The target is a DUF5615 family PIN-like protein from Hyphomicrobiales.

Target sequence: MRVLVDAQLPPRLAHRLKELGHDATHVFEPGLATAKDDVIWEQALVRRAALITKDRDFVTLRVAKQSGPQIIWLRLGNCDTNSLIDRITGSLDLVIAAVDRGEGVIEVIPQ

Starting nanobody, numbered sequentially along the chain: EVQLVESGGGLVQAGGSLRLSCVASGITIYYDTMAWYRQPPGNERDWVATINRYIITSADSVKGRFTVSRDNAKNTLYLQMNSLEPEDTATYYCWDENNKIWGQGTLVTVSS

Computed backbone of the complex, before any changes:
Amino acid sequence: MRVLVDAQLPPRLAHRLKELGHDATHVFEPGLATAKDDVIWEQALVRRAALITKDRDFVTLRVAKQSGPQIIWLRLGNCDTNSLIDRITGSLDLVIAAVDRGEGVIEVIPQ
Amino acid sequence: EVQLVESGGGLVQAGGSLRLSCVASGITIYYDTMAWYRQPPGNERDWVATINRYIITSADSVKGRFTVSRDNAKNTLYLQMNSLEPEDTATYYCWDENNKIWGQGTLVTVSS
Repeated sequence: MRVLVDAQLPPRLAHRLKELGHDATHVFEPGLATAKDDVIWEQALVRRAALITKDRDFVTLRVAKQSGPQIIWLRLGNCDTNSLIDRITGSLDLVIAAVDRGEGVIEVIPQ
Repeated sequence: EVQLVESGGGLVQAGGSLRLSCVASGITIYYDTMAWYRQPPGNERDWVATINRYIITSADSVKGRFTVSRDNAKNTLYLQMNSLEPEDTATYYCWDENNKIWGQGTLVTVSS
């Protein structure tokens, strides 16, 4: 799975996904940590990557356009980095299956 | 043993809303991957939405209009359908992926 990890998420998430064998890039790595949403959106498209984000605005845009990068939307609330990583890795097989089916928005929900 | 019983279907005008329910028995839906499918008249079953304890996904054609949810205390899966259009006319089915069990279906008819 190829993914772009949004600035609001910890770089450790991208590192963990790389350890699991995925093509994961945090937006900090290409120097986009302060980039606006439209730049992040275009980078996800150019890279053919799914965008992992907490930001509902990307979801709203994806629905309105009926096109764009696949969005992995983390609806996990305020939690520490370890808990966030554990929740995502626990759901990863299901997320990958949904990405492979071409689903436009995948919501990762709290327990 | 395992049963899924849908309800809440009916006749509604375009632009209207309906909430479908799927009451499960013999399982605890929290631990399963549950889904809604629909079968328009004369067509194949189409996937609508999926929920499990980790993720929610839905078809692009219904995203923003339909919301899947559950009430674990009532062991019930829901489908909230808003901004209904005639092409949403179908029999809606509840599906348990883990047990490979279908419900009986509930008919939704959207009139123009």

All structures and outcomes described here are model predictions, and none comes from an experiment.

The first design carries Y54K+I56E+T57Q, and computed binding goes down relative to the start. In the starting nanobody's CDR2, Y54 lies against target R87, G90, S91 and L94, while I56 rests on target E107 and I109. Their backbones hydrogen-bond to target I109 and E107, respectively, like one strand pairing with another, and binder T57 hydrogen-bonds to target E103. The model cannot place the variant reliably. Adding charges along this partly nonpolar strand may be costly, but the substitutions cannot be judged separately.

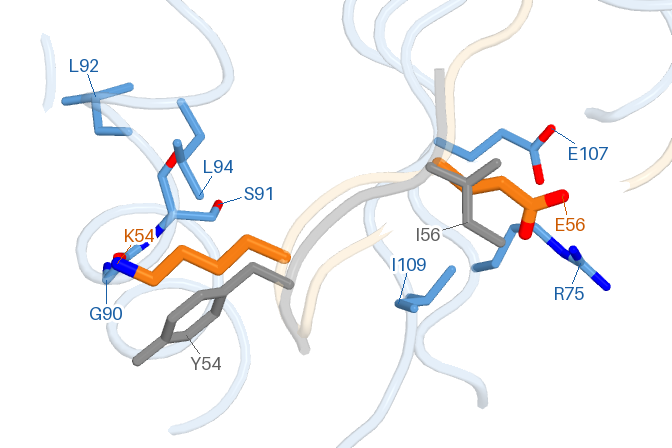
Y54K and I56E, overlaid on the earlier pose near target L94, E107 and I109, with old side chains gray, new ones orange and target residues blue. Throughout, dashed lines are the polar contacts of just the one model drawn; only those that persist from model to model count as bonds in the text.

Y30T+R53K+I55S underperforms the start in silico. Binder Y30, in CDR1, only grazes target Q111, and R53 bonds to target R87 through its backbone. Binder I55 nestles among target L94, I106, E107 and V108. The variant has no dependable pose, plausibly because a small, polar serine cannot cover that largely hydrophobic patch.

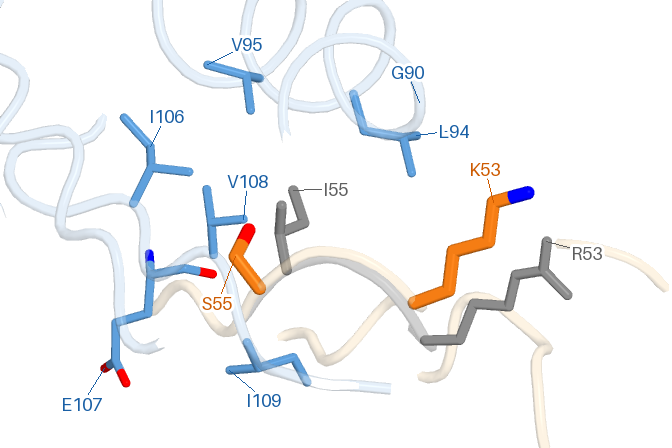
I55S and R53K, overlaid on the earlier pose near target L94, I106 and V108.

With Y30W+Y54A+I56Y, the result is a predicted loss against the start. Alanine removes the ring that binder Y54 lays on the target helix around G90, and tyrosine adds bulk where binder I56 meets target E107 and I109. Either could disturb the fit, but the modelled complex is too uncertain to say.

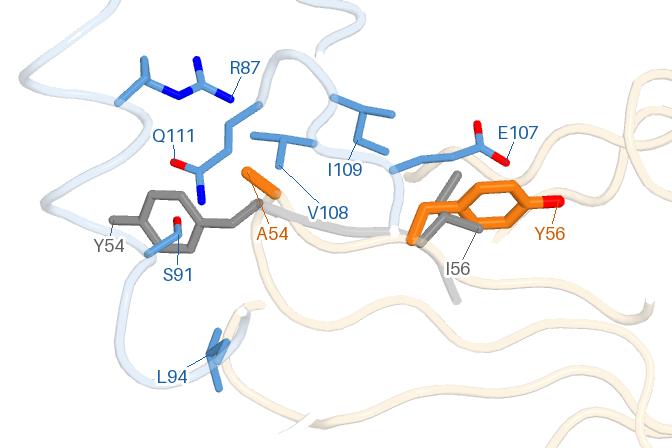
Y54A and I56Y beside target S91, L94, E107 and I109.

R53W+Y54F+I55L is less likely to bind than the start, by the model. The substitutions at binder 54 and 55 are conservative, removing a hydroxyl and moving a branch point, whereas tryptophan puts a large ring beside the backbone bond to target R87. No reliable pose emerges, and the old contacts do not single out a cause.

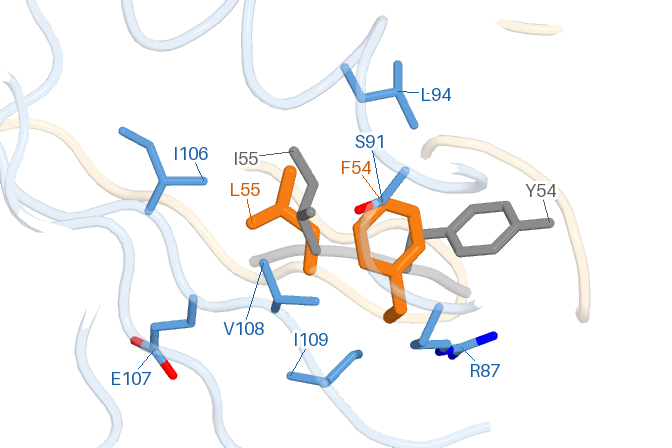
Y54F and I55L, overlaid on the earlier pose near target R87, L94 and V108.

I55V+T57I gives a predicted gain and replaces the start as the best design so far. The smaller binder V55 keeps target L94 and V108 but lets go of I106 and E107. Binder I57 gives up the hydrogen bond to target E103, stays in contact with E103 and I106, and reaches A98. The pair appears to trade a polar bond for better hydrophobic coverage between the target's helix and strand, though neither substitution is tested alone.

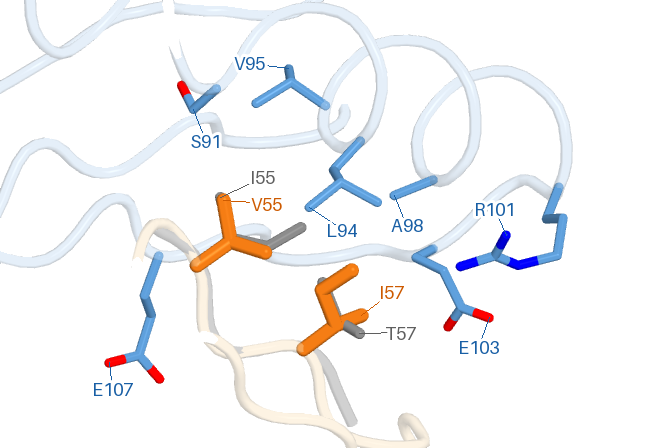
I55V and T57I with target L94, A98 and E103.

Adding V55W+I57M sends computed binding sharply down from the best design so far. Binder V55 and I57 are compact, branched residues seated against target L94, V108, A98 and I106. Tryptophan is probably too large for that space, and methionine is longer and more flexible than isoleucine. The model finds no convincing arrangement for the variant.

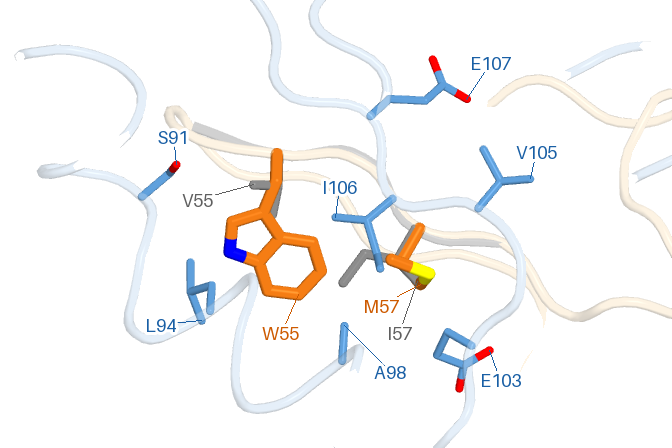
V55W and I57M, overlaid on the earlier pose near target L94, A98 and I106.

Y30L+R53I+Y54I produces a large predicted loss. Before the change, binder Y30 is peripheral, while R53 and Y54 make backbone bonds to target R87 and I109. Adjacent isoleucines, both branched close to the backbone, might hinder the loop shape those bonds need, but the new pose is too uncertain to confirm this.

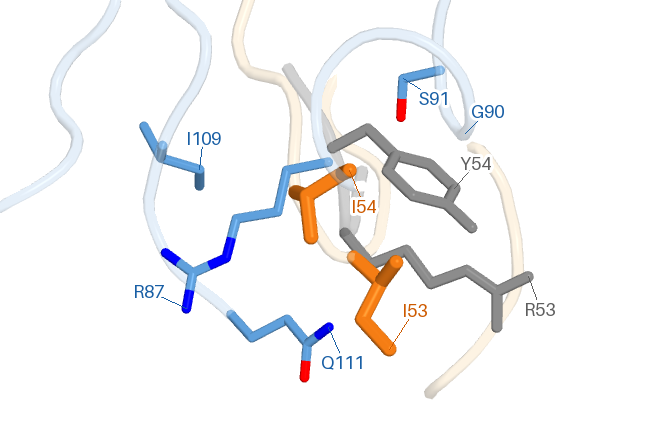
Y54I and R53I beside target R87, G90 and I109.

The single substitution N52D outperforms the best design so far in silico and is carried forward. Binder D52 retains the asparagine's contact with target L94 and adds a hydrogen bond to target S91, whose hydroxyl is a natural partner for a carboxylate. Nearby, binder T50 meets target L94, and binder V55 moves from target V108 toward S91 and V95. The backbone bond from binder R53 to target R87 disappears, so the new bond and repacking seem to outweigh that loss.

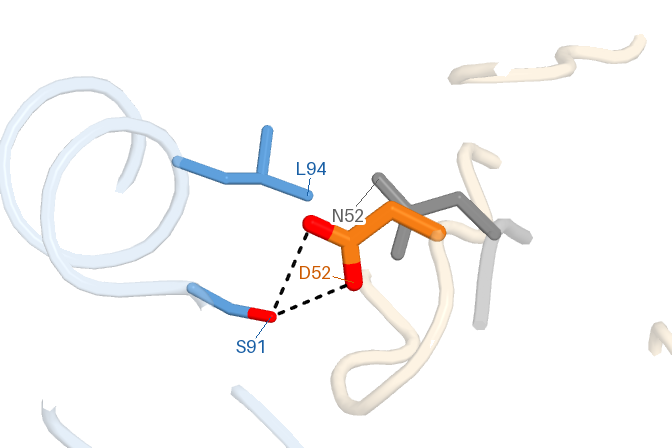
N52D with target S91 and L94.

I29L+Y54L+S58F is much less likely to bind than the N52D design, by the model. Binder I29 has no persistent target contact, Y54 covers target R87, G90 and S91, and S58 only brushes target E103 and V105. The variant shrinks one CDR2 side chain and greatly enlarges another. It cannot be positioned with confidence, leaving the cause unresolved.

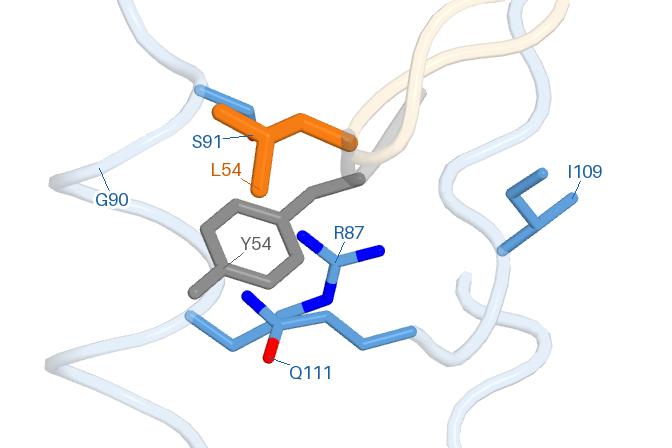
Y54L near target R87, G90, S91, I109 and Q111.

For T50L+Y54L+S58I, computed binding also goes far down. Leucine enlarges binder 50, which already touches target L94, and isoleucine adds bulk at the lightly engaged binder 58. Again there is no trustworthy pose. Y54L is shared with the previous design, but it comes with other substitutions both times and cannot be assigned the blame.

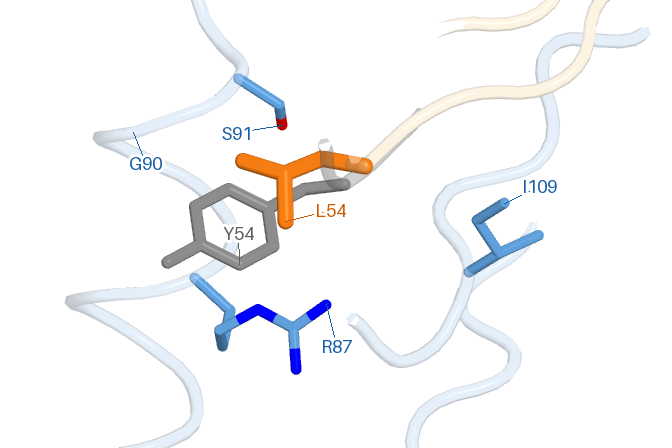
Y54L near target R87, G90, S91 and I109.

I57D alone causes a large predicted loss. In the best design so far, binder I57 sits among target L94, A98, E103 and I106. Aspartate would put a negative charge against these mostly nonpolar residues and close to the acidic E103. The model no longer settles on a pose, and this isolated substitution is good evidence that the site prefers a hydrophobic side chain.

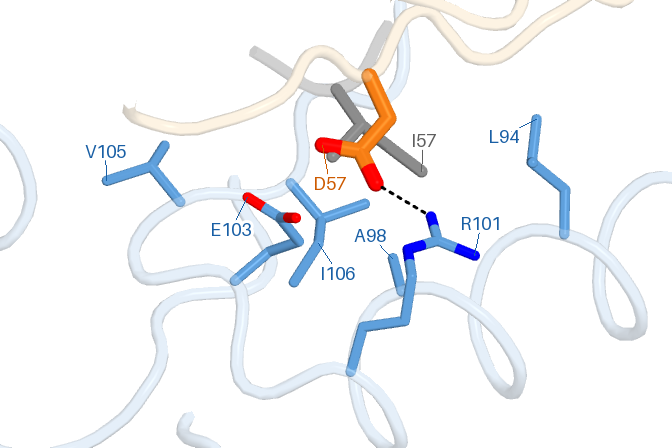
I57D among target L94, A98, E103 and I106.

I51M+D52L+I57V underperforms by a wide margin in silico. Binder M51 keeps the contact with target I109. Binder L52 still touches target L94 but can bond to S91 only through its backbone. Binder V57 retains target I106 while losing L94, A98 and E103. Elsewhere, binder Y54 gains a hydrogen bond to target Q111, but binder T50, Y54 and I56 lose touch with target L94, G90 and E107, respectively. Thinner packing and the missing carboxylate are likely contributors.

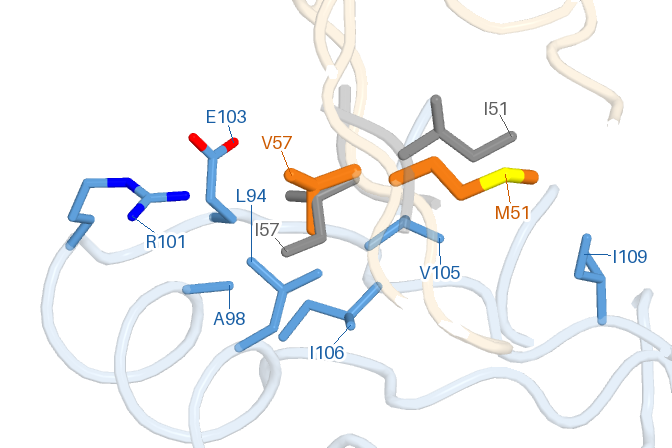
I57V and I51M with target L94, A98, I106 and I109.

With D52G+I56Q+I57V, computed binding falls steeply. Glycine removes the binder side chain that bonds to target S91, glutamine replaces the isoleucine lying on target E107 and I109, and valine shortens binder 57. The pose is unreliable, but the outcome resembles the previous design's, which also gives up both D52 and I57.

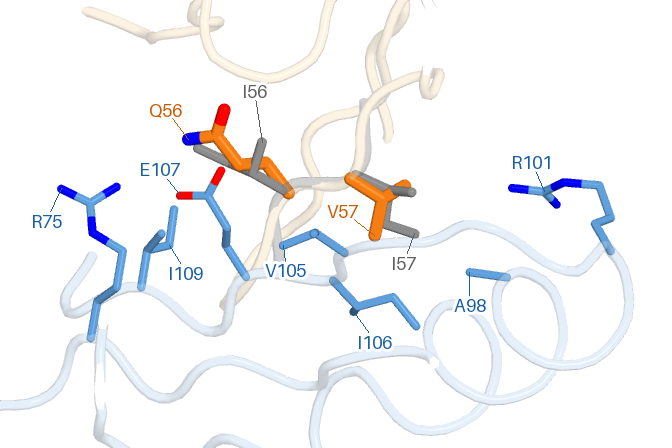
I56Q and I57V, overlaid on the earlier pose near target A98, I106, E107 and I109.

D52F+Y54H+S58D is far less likely to bind, by the model, which offers no firm placement. Phenylalanine cannot reproduce the side-chain bond from binder D52 to target S91, and histidine changes the ring lying on the target helix. Aspartate at binder 58 may also be repelled by the nearby target E103.

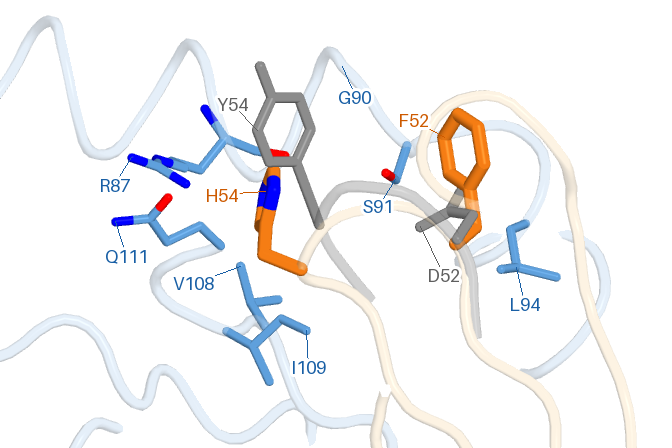
Y54H and D52F, overlaid on the earlier pose near target G90, S91 and L94.

Y30R+I56T+S58G yields a predicted gain and becomes the best design so far. The pose shifts, and CDR2 pairs with the target strand in a new register. The backbone of binder 56 now bonds to target I109 instead of E107, and that of binder Y54 to Q111 instead of I109. Binder I51 also moves from target I109 to Q111, framework W47 gains target R101, and binder V55 leaves target L94. Binder G58 only skims target E107, and position 30 has no lasting contact before or after. Threonine suits a strand and glycine adds flexibility, which may ease the shift, but their effects are not isolated.

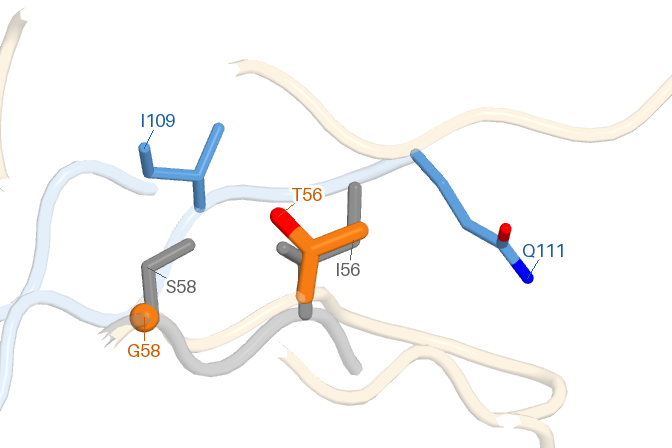
I56T and S58G with target I109 and Q111, the old binder overlaid on the new pose.

T33W+Y54T+A59N greatly underperforms the shifted design in silico. Binder T33, in CDR1, touches target L94, where tryptophan could crowd the interface. Threonine offers less surface than binder Y54 to target R87 and G90, while binder A59 is only marginally in contact with target E103. With no credible pose for the variant, these explanations remain tentative.

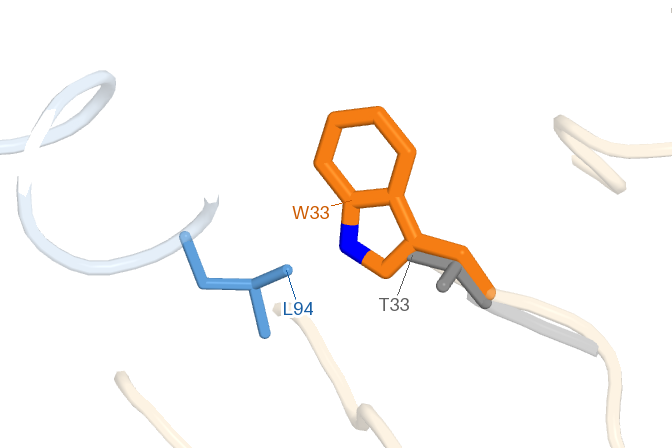
T33W, overlaid on the earlier pose beside target L94.

With Y31D+Y54L+G58F, computed binding goes up substantially, and the design is kept. Binder L54 preserves the contacts with target R87 and G90 and the backbone pairing with Q111, and adds a backbone bond to R87. Binder F58 lies across target E107 and I109 and pairs its backbone with E107. Framework D60 extends the pairing to target V105 and escapes a like-charge approach to E103, while framework K63 reaches target V59. Binder 31 stays without a steady contact. L54 and F58 also appear together in the earlier I29L+Y54L+S58F design, a large predicted loss, so their value probably depends on the shifted register or on the accompanying substitutions.

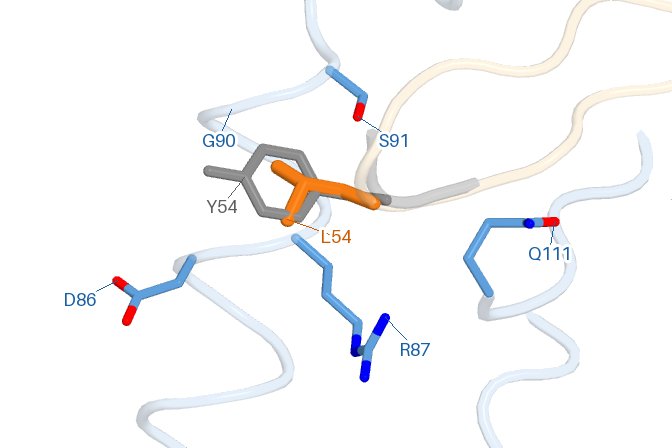
Y54L with target R87, G90 and Q111.

This design is the best overall, with a confidently modelled interface and a large predicted gain over the start. It carries Y30R+Y31D+N52D+Y54L+I55V+I56T+T57I+S58F.

Final sequence: EVQLVESGGGLVQAGGSLRLSCVASGITIRDDTMAWYRQPPGNERDWVATIDRLVTIFADSVKGRFTVSRDNAKNTLYLQMNSLEPEDTATYYCWDENNKIWGQGTLVTVSS

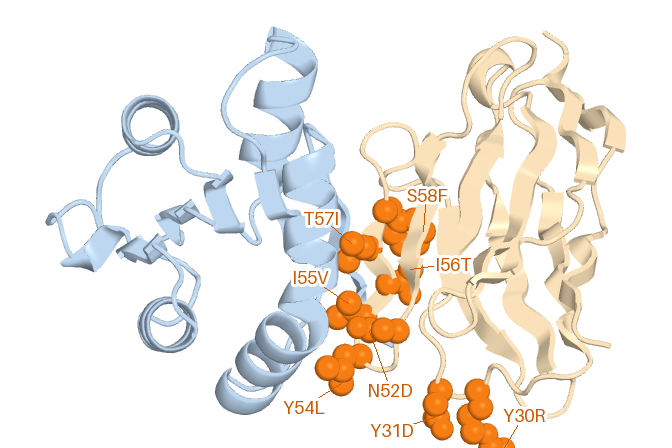
The final complex, with the target pale blue, the binder pale orange and side chains that differ from the start shown as orange spheres.

The predictions favor a binder that pairs its backbone along the target's terminal strand, with binder 54, 56, 58 and 60 opposite target Q111, I109, E107 and V105. Compact hydrophobic residues, V55 and especially I57, cover the target's V108 and L94, and aspartate at binder 52 hydrogen-bonds to target S91. In this register, leucine suits binder 54 against target R87 and G90, threonine at 56 hydrogen-bonds to target Q111, and phenylalanine at 58 covers target E107 and I109. Framework W47 and K63 extend the interface to target A98, R101 and V59, whereas binder 30 and 31 make no steady contact.

The clearest thing to avoid is a negative charge at binder 57. Designs that shorten I57, replace D52, or put tryptophan at binder 33 or 55 also show predicted losses, although each carries other substitutions. Side-chain choices at binder 54 and 58 are best judged together with the strand register they will occupy.